Student: The target is a bacterial RES domain-containing protein, with this sequence: MRTVWRITTARFAETAFSGEGARLYGGRWNPKGWEVVYTAESQSLALLELMVQDDPLRAHYVLIPAELPSDLRQMHIDTEQLPDNWRTIGARGALQAIGLQWLKNAQTAVLSLPSAVVPAERNYLFNPRHPDFTRITIGKPRSLQTDTRLLRNLA

The starting design is an 86-residue minibinder: SEIEETIDQIFKVMGFSPDEKAVKEFKKWLKENPNAPTEEVMIKLEEAIAENRPPPEPGSAPMRKLKRLLRKLERLLKKAEEAASN

Structure prediction before any mutation:
Amino acid sequence: MRTVWRITTARFAETAFSGEGARLYGGRWNPKGWEVVYTAESQSLALLELMVQDDPLRAHYVLIPAELPSDLRQMHIDTEQLPDNWRTIGARGALQAIGLQWLKNAQTAVLSLPSAVVPAERNYLFNPRHPDFTRITIGKPRSLQTDTRLLRNLA
Amino acid sequence: SEIEETIDQIFKVMGFSPDEKAVKEFKKWLKENPNAPTEEVMIKLEEAIAENRPPPEPGSAPMRKLKRLLRKLERLLKKAEEAASN
């Protein structure tokens, strides 16, 4: 059993695992038009990823756990399998192609990758259209009161 | 105006159509509140967005563009606010 974590706004907590945000906007690992759920291996990583790269909207955020059974199949991509410049904007198309290949092959509901913020730690991406997605248990959202000084200082 | 154009760009980045209720309601509120302080305008805009769209994923290109546009809008509003005070 592994617990992973997703931050979103309270307004969208009930659909936080639909992949709609990634479908609307794209993400680091998916082009627009593809449903993907982004999670982090820990609460602190999820928060750090929000704080470091973005000046989030003035909104009420929630933190939501997801439980992965230990026997759930995952695809793993390690840093050695990525372009040398994978953490830069210039590589974004290549990363999106990697994620798209995983989505099209549809072999696993979960893709594990290094975090661009803390590469020794991992993000877990979910394909909500994969049959094994239903084996993931979505927990209760909890309010995340974020110190606005921390969010502003990272911008 | 540059303020109006920047507001349109912000809604566009977040995938709103110009005809969407949230867009029209925000623009109506802005017209009805010409003396609103910059901070209040920014809060109202961000609330309109957050109530109607999930946030972009952290580190995504749309999130960076949204960040730049919000900072640009705040600067433009503060400049207009200062001109009106003097």

Where do they meet?

Tutor: The target offers a site of helices, strands and loops, including the aromatic Phe12, Tyr25 and Tyr38, the aliphatic Leu57, and the basic Arg11, Arg58 and Arg92. The binder approaches mainly with helix 3, helix 4 and the proline-rich loop between them. All structures and outcomes here are computed, not measured.

Student: What does E82A do?

Tutor: The binder's Glu82, in helix 4, has no lasting target contact. The mutant ranks about level with the start, which remains the working design. Ala82 makes no steady contact either, which probably explains the indifference.

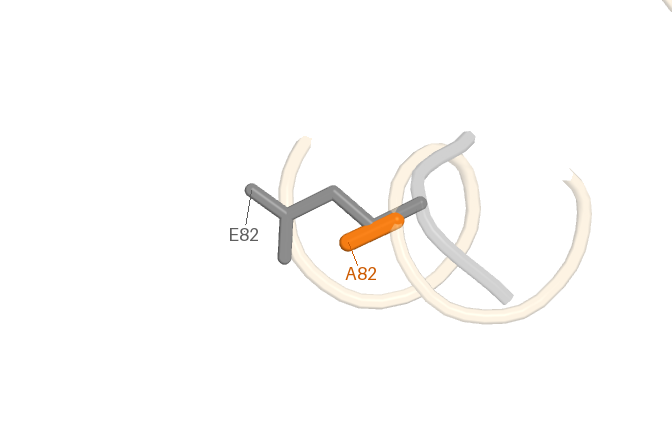
E82A, with no target residue near enough to draw; close-ups show old side chains gray, new ones orange and target residues blue. Dashes in these pictures mark polar contacts in a single prediction; the text goes by what most predictions agree on, which may be fewer bonds.

Student: And R53F, in the loop?

Tutor: Arg53 only brushes the target's Phe12, Leu24 and Tyr25. The predicted effect is strongly negative, and the binder can no longer be placed reliably. Phenylalanine might seem suited to such greasy neighbors, and the slight original contacts don't explain the loss.

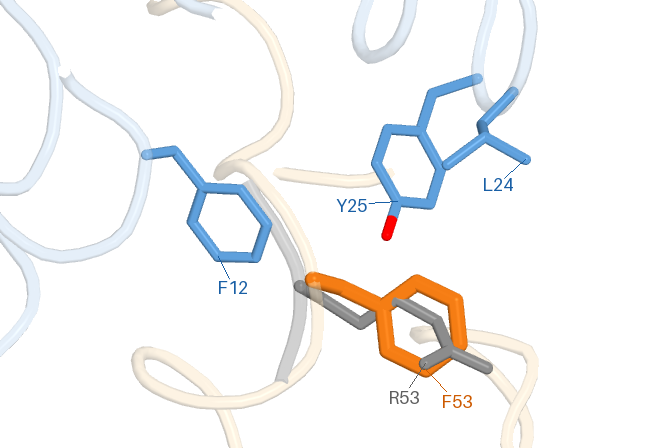
R53F beside target Phe12, Leu24 and Tyr25.

Student: What about M63Y?

Tutor: Met63, in helix 4, has no steady partner on the target. The ranking hardly moves, so the working design stays. Tyr63 does reach the target's Gln53 and Leu57, but extra contact need not bring a gain.

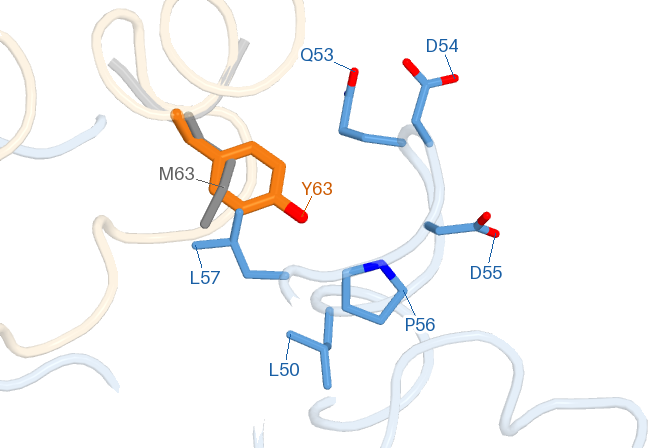
M63Y near target Gln53, Asp54 and Leu57.

Student: How does E39A+R53Q+E57Q fare?

Tutor: Glu39, in helix 3, grazes the target's Arg58, and Arg53 has its light contacts. Glu57, in the loop, forms a salt bridge with the target's Arg6 and rests against Tyr38. This mutant ranks lower, with no trustworthy pose. Three charges vanish together, so none can be singled out.

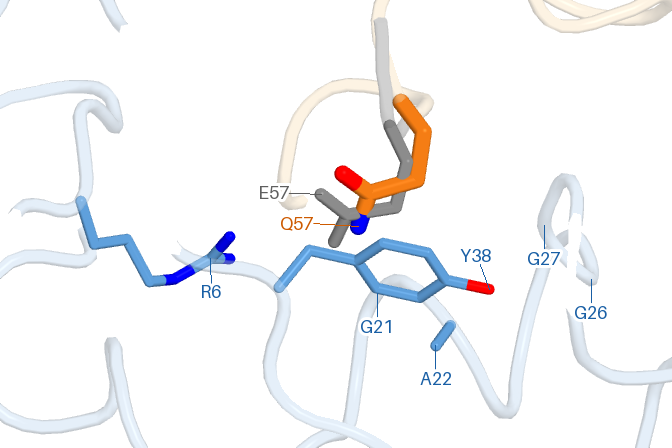
E57Q near target Arg6 and Tyr38.

Student: And E46M+A50D+S60V?

Tutor: Glu46, in helix 3, lies against the target's Leu57 and Arg58, making a salt bridge to Arg58 and a hydrogen bond to its backbone. Ala50 skims target Arg11, Phe12 and Ala59, while the loop's Ser60 skims Gly26 and Arg92. The predicted effect is neutral. Met46 gives up the glutamate's bonds, Asp50 stays peripheral, and Val60 meets the target's Tyr25. Losses and gains may cancel.

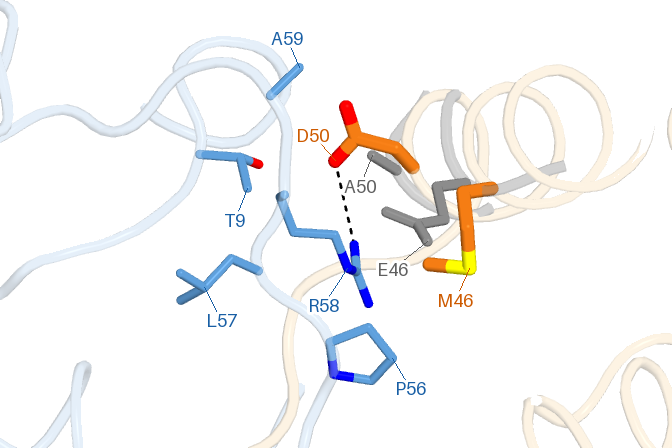
E46M+A50D near target Thr9, Leu57 and Arg58.

Student: Does R71Y matter?

Tutor: Arg71, in helix 4, holds no steady contact in the working design. The mutant ranks about the same. Tyr71 finds no regular partner either, so its ring apparently adds little.

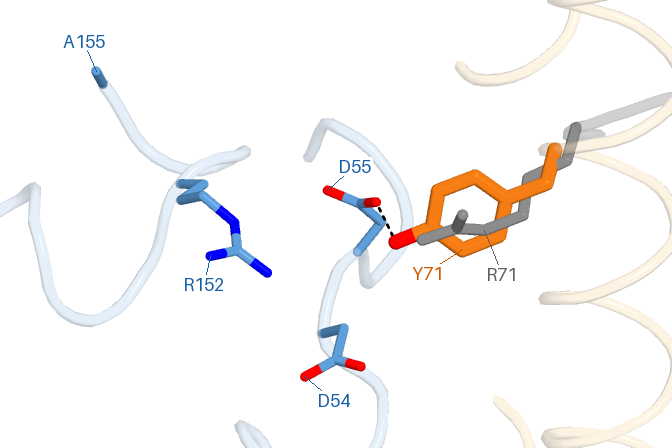
R71Y near target Asp54, Asp55 and Arg152.

Student: What happens with P55L?

Tutor: Pro55, in the loop, sits against the target's Thr9. The mutant ranks higher and becomes the working design. Leu55 keeps Thr9 and also reaches the target's Leu57 and Tyr61, so the longer side chain probably covers a hydrophobic patch beyond proline's reach. The binder's Lys67 also gains a hydrogen bond to the backbone of target Asp55.

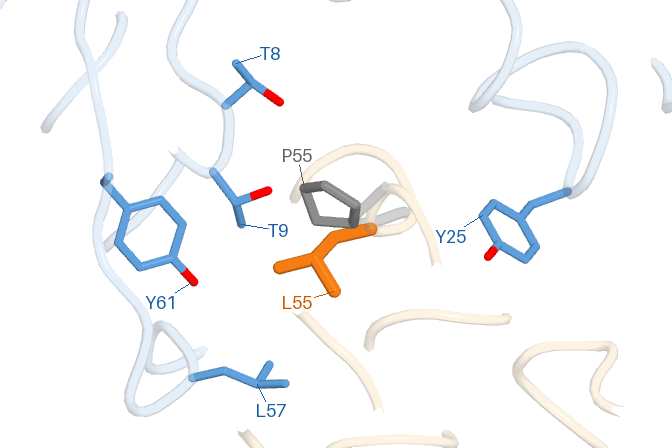
P55L beside target Thr9, Leu57 and Tyr61.

Student: What about E57F+P58A+L66F?

Tutor: Glu57 engages the target's Arg6 and Tyr38, Pro58 touches its Leu50, and Leu66, in helix 4, touches its Leu57. The combination is expected to hurt badly, and no dependable pose emerges. Crowding by the rings or a looser loop could be responsible, but these can't be separated.

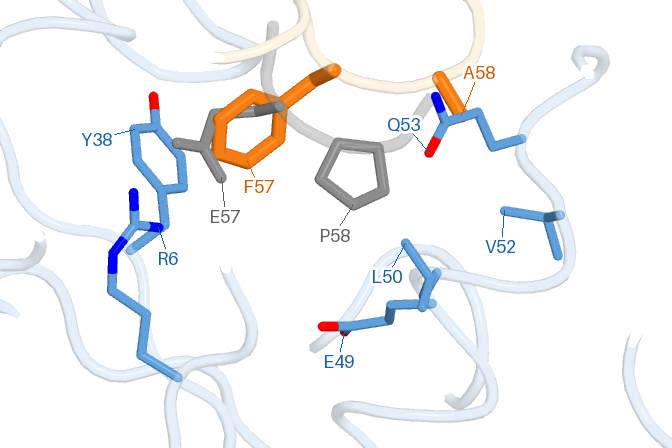
E57F+P58A near target Arg6, Tyr38 and Leu50.

Student: And E46R+E51I+S60Q?

Tutor: Glu46 pairs with the target's Arg58. Glu51, also in helix 3, holds the target's Arg11 through a salt bridge and a backbone hydrogen bond, while Ser60 grazes Arg92. The mutant ranks far lower, its placement uncertain. Removing both acids and putting a positive charge near Arg58 plausibly contributes, though neither change is isolated.

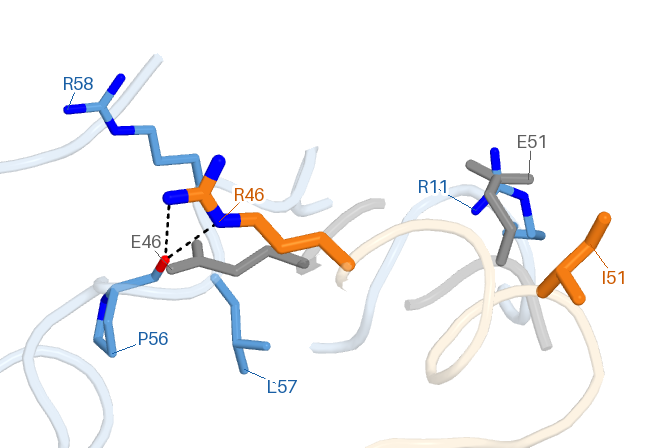
E46R+E51I near target Arg11, Leu57 and Arg58.

Student: How about N52T+E57Q+P62E?

Tutor: Asn52, ending helix 3, lightly touches the target's Phe12. Glu57 pairs with its Arg6, and Pro62, early in helix 4, leans on its Tyr25. The predicted effect is sharply negative, with no reliable pose. Glutamate may be a poor partner for that ring, but the other substitutions could equally be responsible.

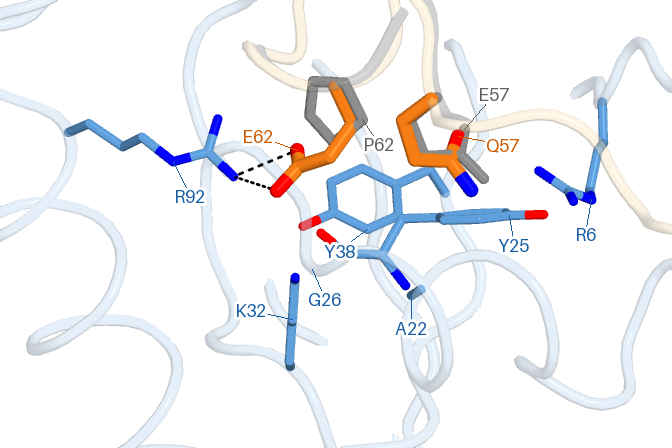
E57Q+P62E near target Arg6, Tyr25 and Tyr38.

Student: What does I49E do?

Tutor: Ile49, in helix 3, is only in glancing contact with the target's Leu57. The mutant ranks much lower and cannot be positioned with confidence. A charge may be costly beside that hydrophobic residue, or isoleucine may support the binder's own fold.

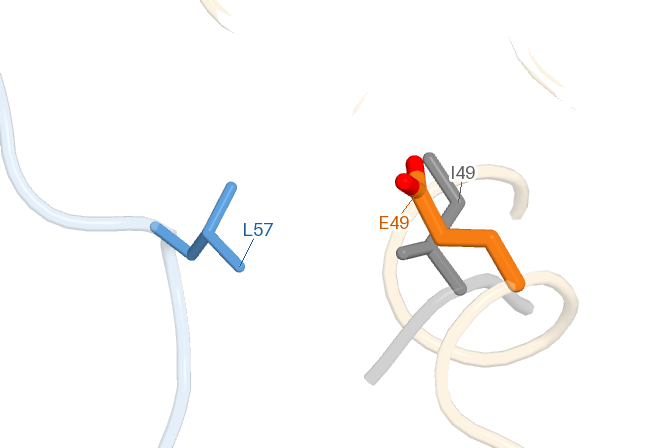
I49E beside target Leu57.

Student: And I43T?

Tutor: Ile43, in the same helix, lies against the target's Arg58. This substitution is expected to help, and it joins the working design. Thr43 hardly reaches Arg58, but the binder's Glu39 now forms a salt bridge with it. The smaller, polar side chain may let the arginine turn toward that acid.

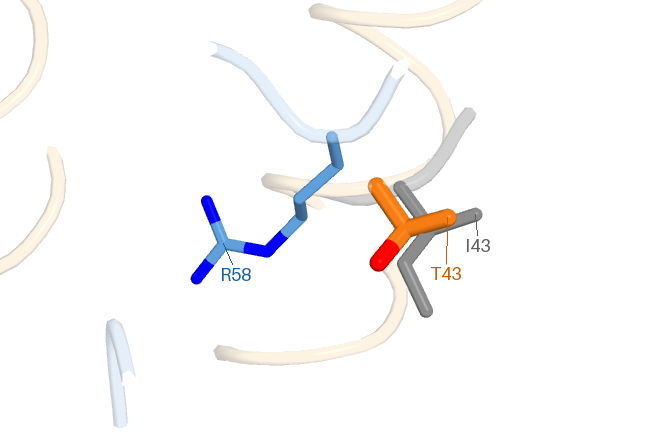
I43T beside target Arg58.

Student: What about E51D+L55Q+P62V?

Tutor: Glu51 now only skims the target's Arg11 and Phe12. Leu55 covers its Thr9, Leu57 and Tyr61, and Pro62 meets its Tyr25. The mutant ranks lower. Asp51 bridges to Arg11, Gln55 hydrogen-bonds to Tyr61 but loses Thr9, and Val62 keeps Tyr25. The binder's Leu66 and Leu70 leave target Leu57, so lost hydrophobic contact may outweigh the polar gains.

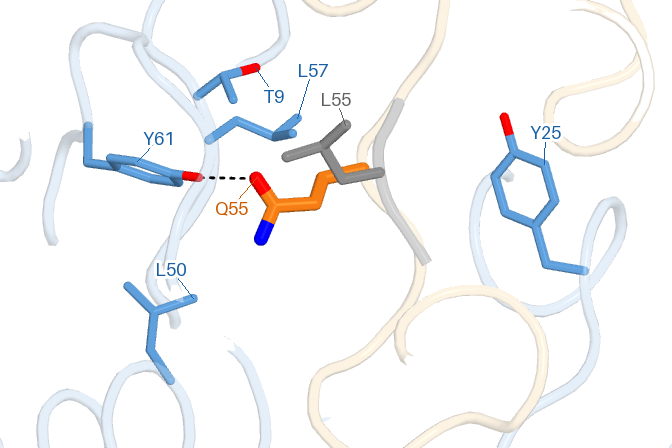
L55Q near target Thr9, Leu57 and Tyr61.

Student: And K24I+E57P+P62V?

Tutor: Lys24, in helix 2, has no steady target contact. Glu57 engages the target's Arg6 and Tyr38, and Pro62 its Tyr25. The predicted effect is positive, and all three enter the working design. Ile24 makes no steady contact, and Val62 keeps Tyr25. Pro57 gives up the salt bridge but nestles against target Gly21, Ala22, Gly26, Gly27 and Tyr38. A compact ring plausibly suits that glycine-rich surface, though the credit belongs to the group.

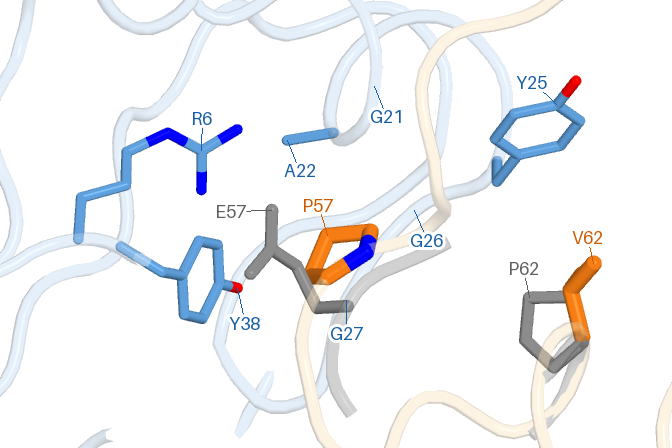
E57P+P62V near target Gly21, Ala22, Tyr25, Gly26, Gly27 and Tyr38.

Student: What happens with E51H?

Tutor: In this working design, Glu51 has its salt bridge and backbone hydrogen bond to the target's Arg11. The ranking is essentially unchanged. His51 keeps the backbone bond and side-chain contact, suggesting the charge is dispensable here.

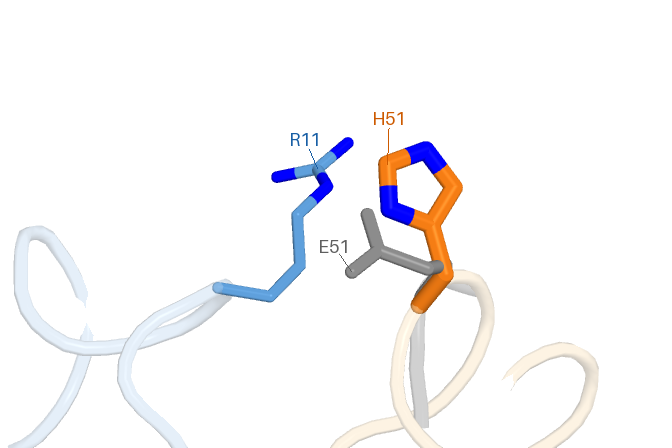
E51H beside target Arg11.

Student: And A61E?

Tutor: Ala61, at the start of helix 4, just reaches the target's Arg92. The substitution is expected neither to help nor to hurt. Glu61 forms a salt bridge with Arg92, but the binder loses contacts with target Leu57 and Asp54, perhaps offsetting it.

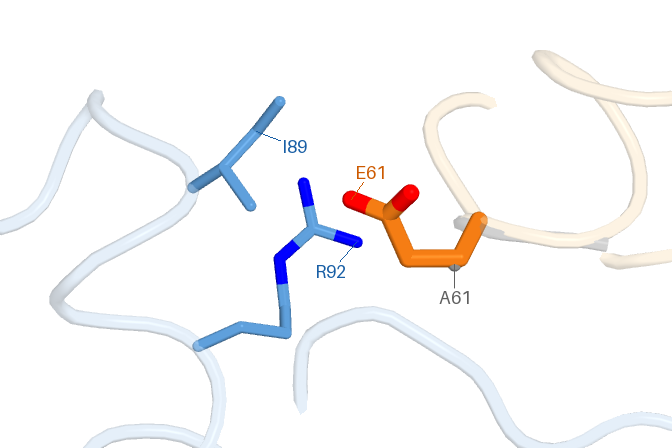
A61E near target Ile89 and Arg92.

Student: How does S60L fare?

Tutor: Ser60 lightly contacts the target's Gly26, Gly27 and Arg92. The mutant ranks lower. Leu60 presses against target Tyr25 and Gly27, while the binder's Leu55 slips off target Leu57. Leucine's bulk may displace the loop, although the smaller valine is tolerated in an earlier combination.

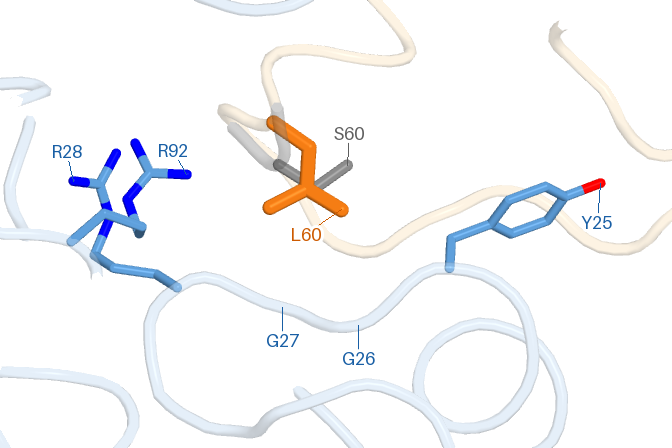
S60L near target Tyr25, Gly26, Gly27 and Arg92.

Student: What about E51D+L55Q+A61E?

Tutor: Glu51 holds the target's Arg11, Leu55 covers its Thr9, Leu57 and Tyr61, and Ala61 grazes its Arg92. The predicted effect is roughly neutral, so the working design stands. Asp51 keeps the salt bridge, while Gln55 and Glu61 make only faint contacts. Leucine at 55 thus seems replaceable in this setting, and the contacts don't explain why.

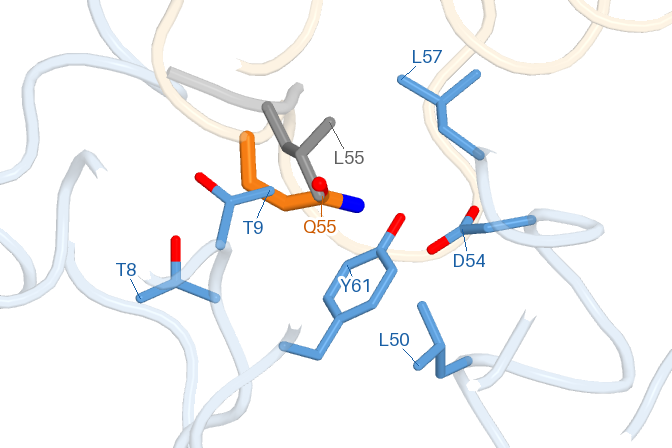
L55Q near target Thr9, Leu57 and Tyr61.

Student: Which design is best overall?

Tutor: The one carrying K24I+I43T+P55L+E57P+P62V, which ranks far higher than the start and has a confidently predicted interface: SEIEETIDQIFKVMGFSPDEKAVIEFKKWLKENPNAPTEEVMTKLEEAIAENRPLPPPGSAVMRKLKRLLRKLERLLKKAEEAASN

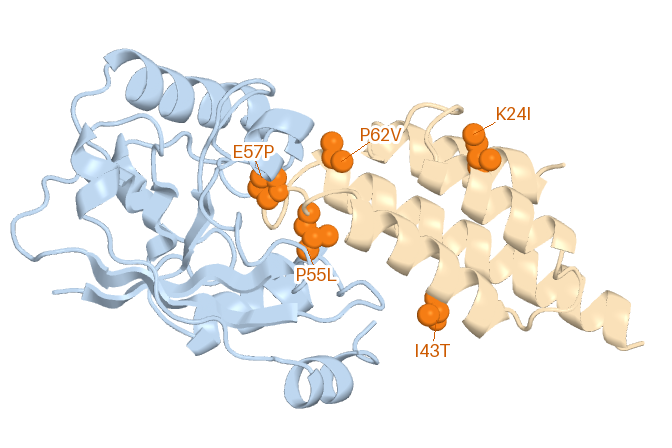
The final complex, with the target pale blue, the binder pale orange and side chains differing from the start as orange spheres.

Student: So what does this target want from a binder?

Tutor: The predictions favor a compact, largely nonpolar loop. Binder Pro54 meets the target's Phe12 and Leu24, Leu55 covers its Thr9, Leu57 and Tyr61, and Pro57 fits its glycine-rich surface. Binder Met14, Pro56 and Val62 surround target Tyr25, while Gly59 offers backbone hydrogen bonds to target Asp54 and Arg92. Pro57 and Val62 have support only as part of a combination.

Along helix 3, they favor acids at 39 and 46 facing the target's Arg58, with a small threonine at 43. Helix 4 adds Glu74 to that pairing. Position 51 contacts target Arg11 and accepts histidine as well as glutamate.

They disfavor glutamate at 49, phenylalanine at 53, leucine at 60 and, less certainly, removing the acids at 46 and 51 together. An added contact or salt bridge is not enough by itself, and residues that scarcely touch the target can still matter greatly.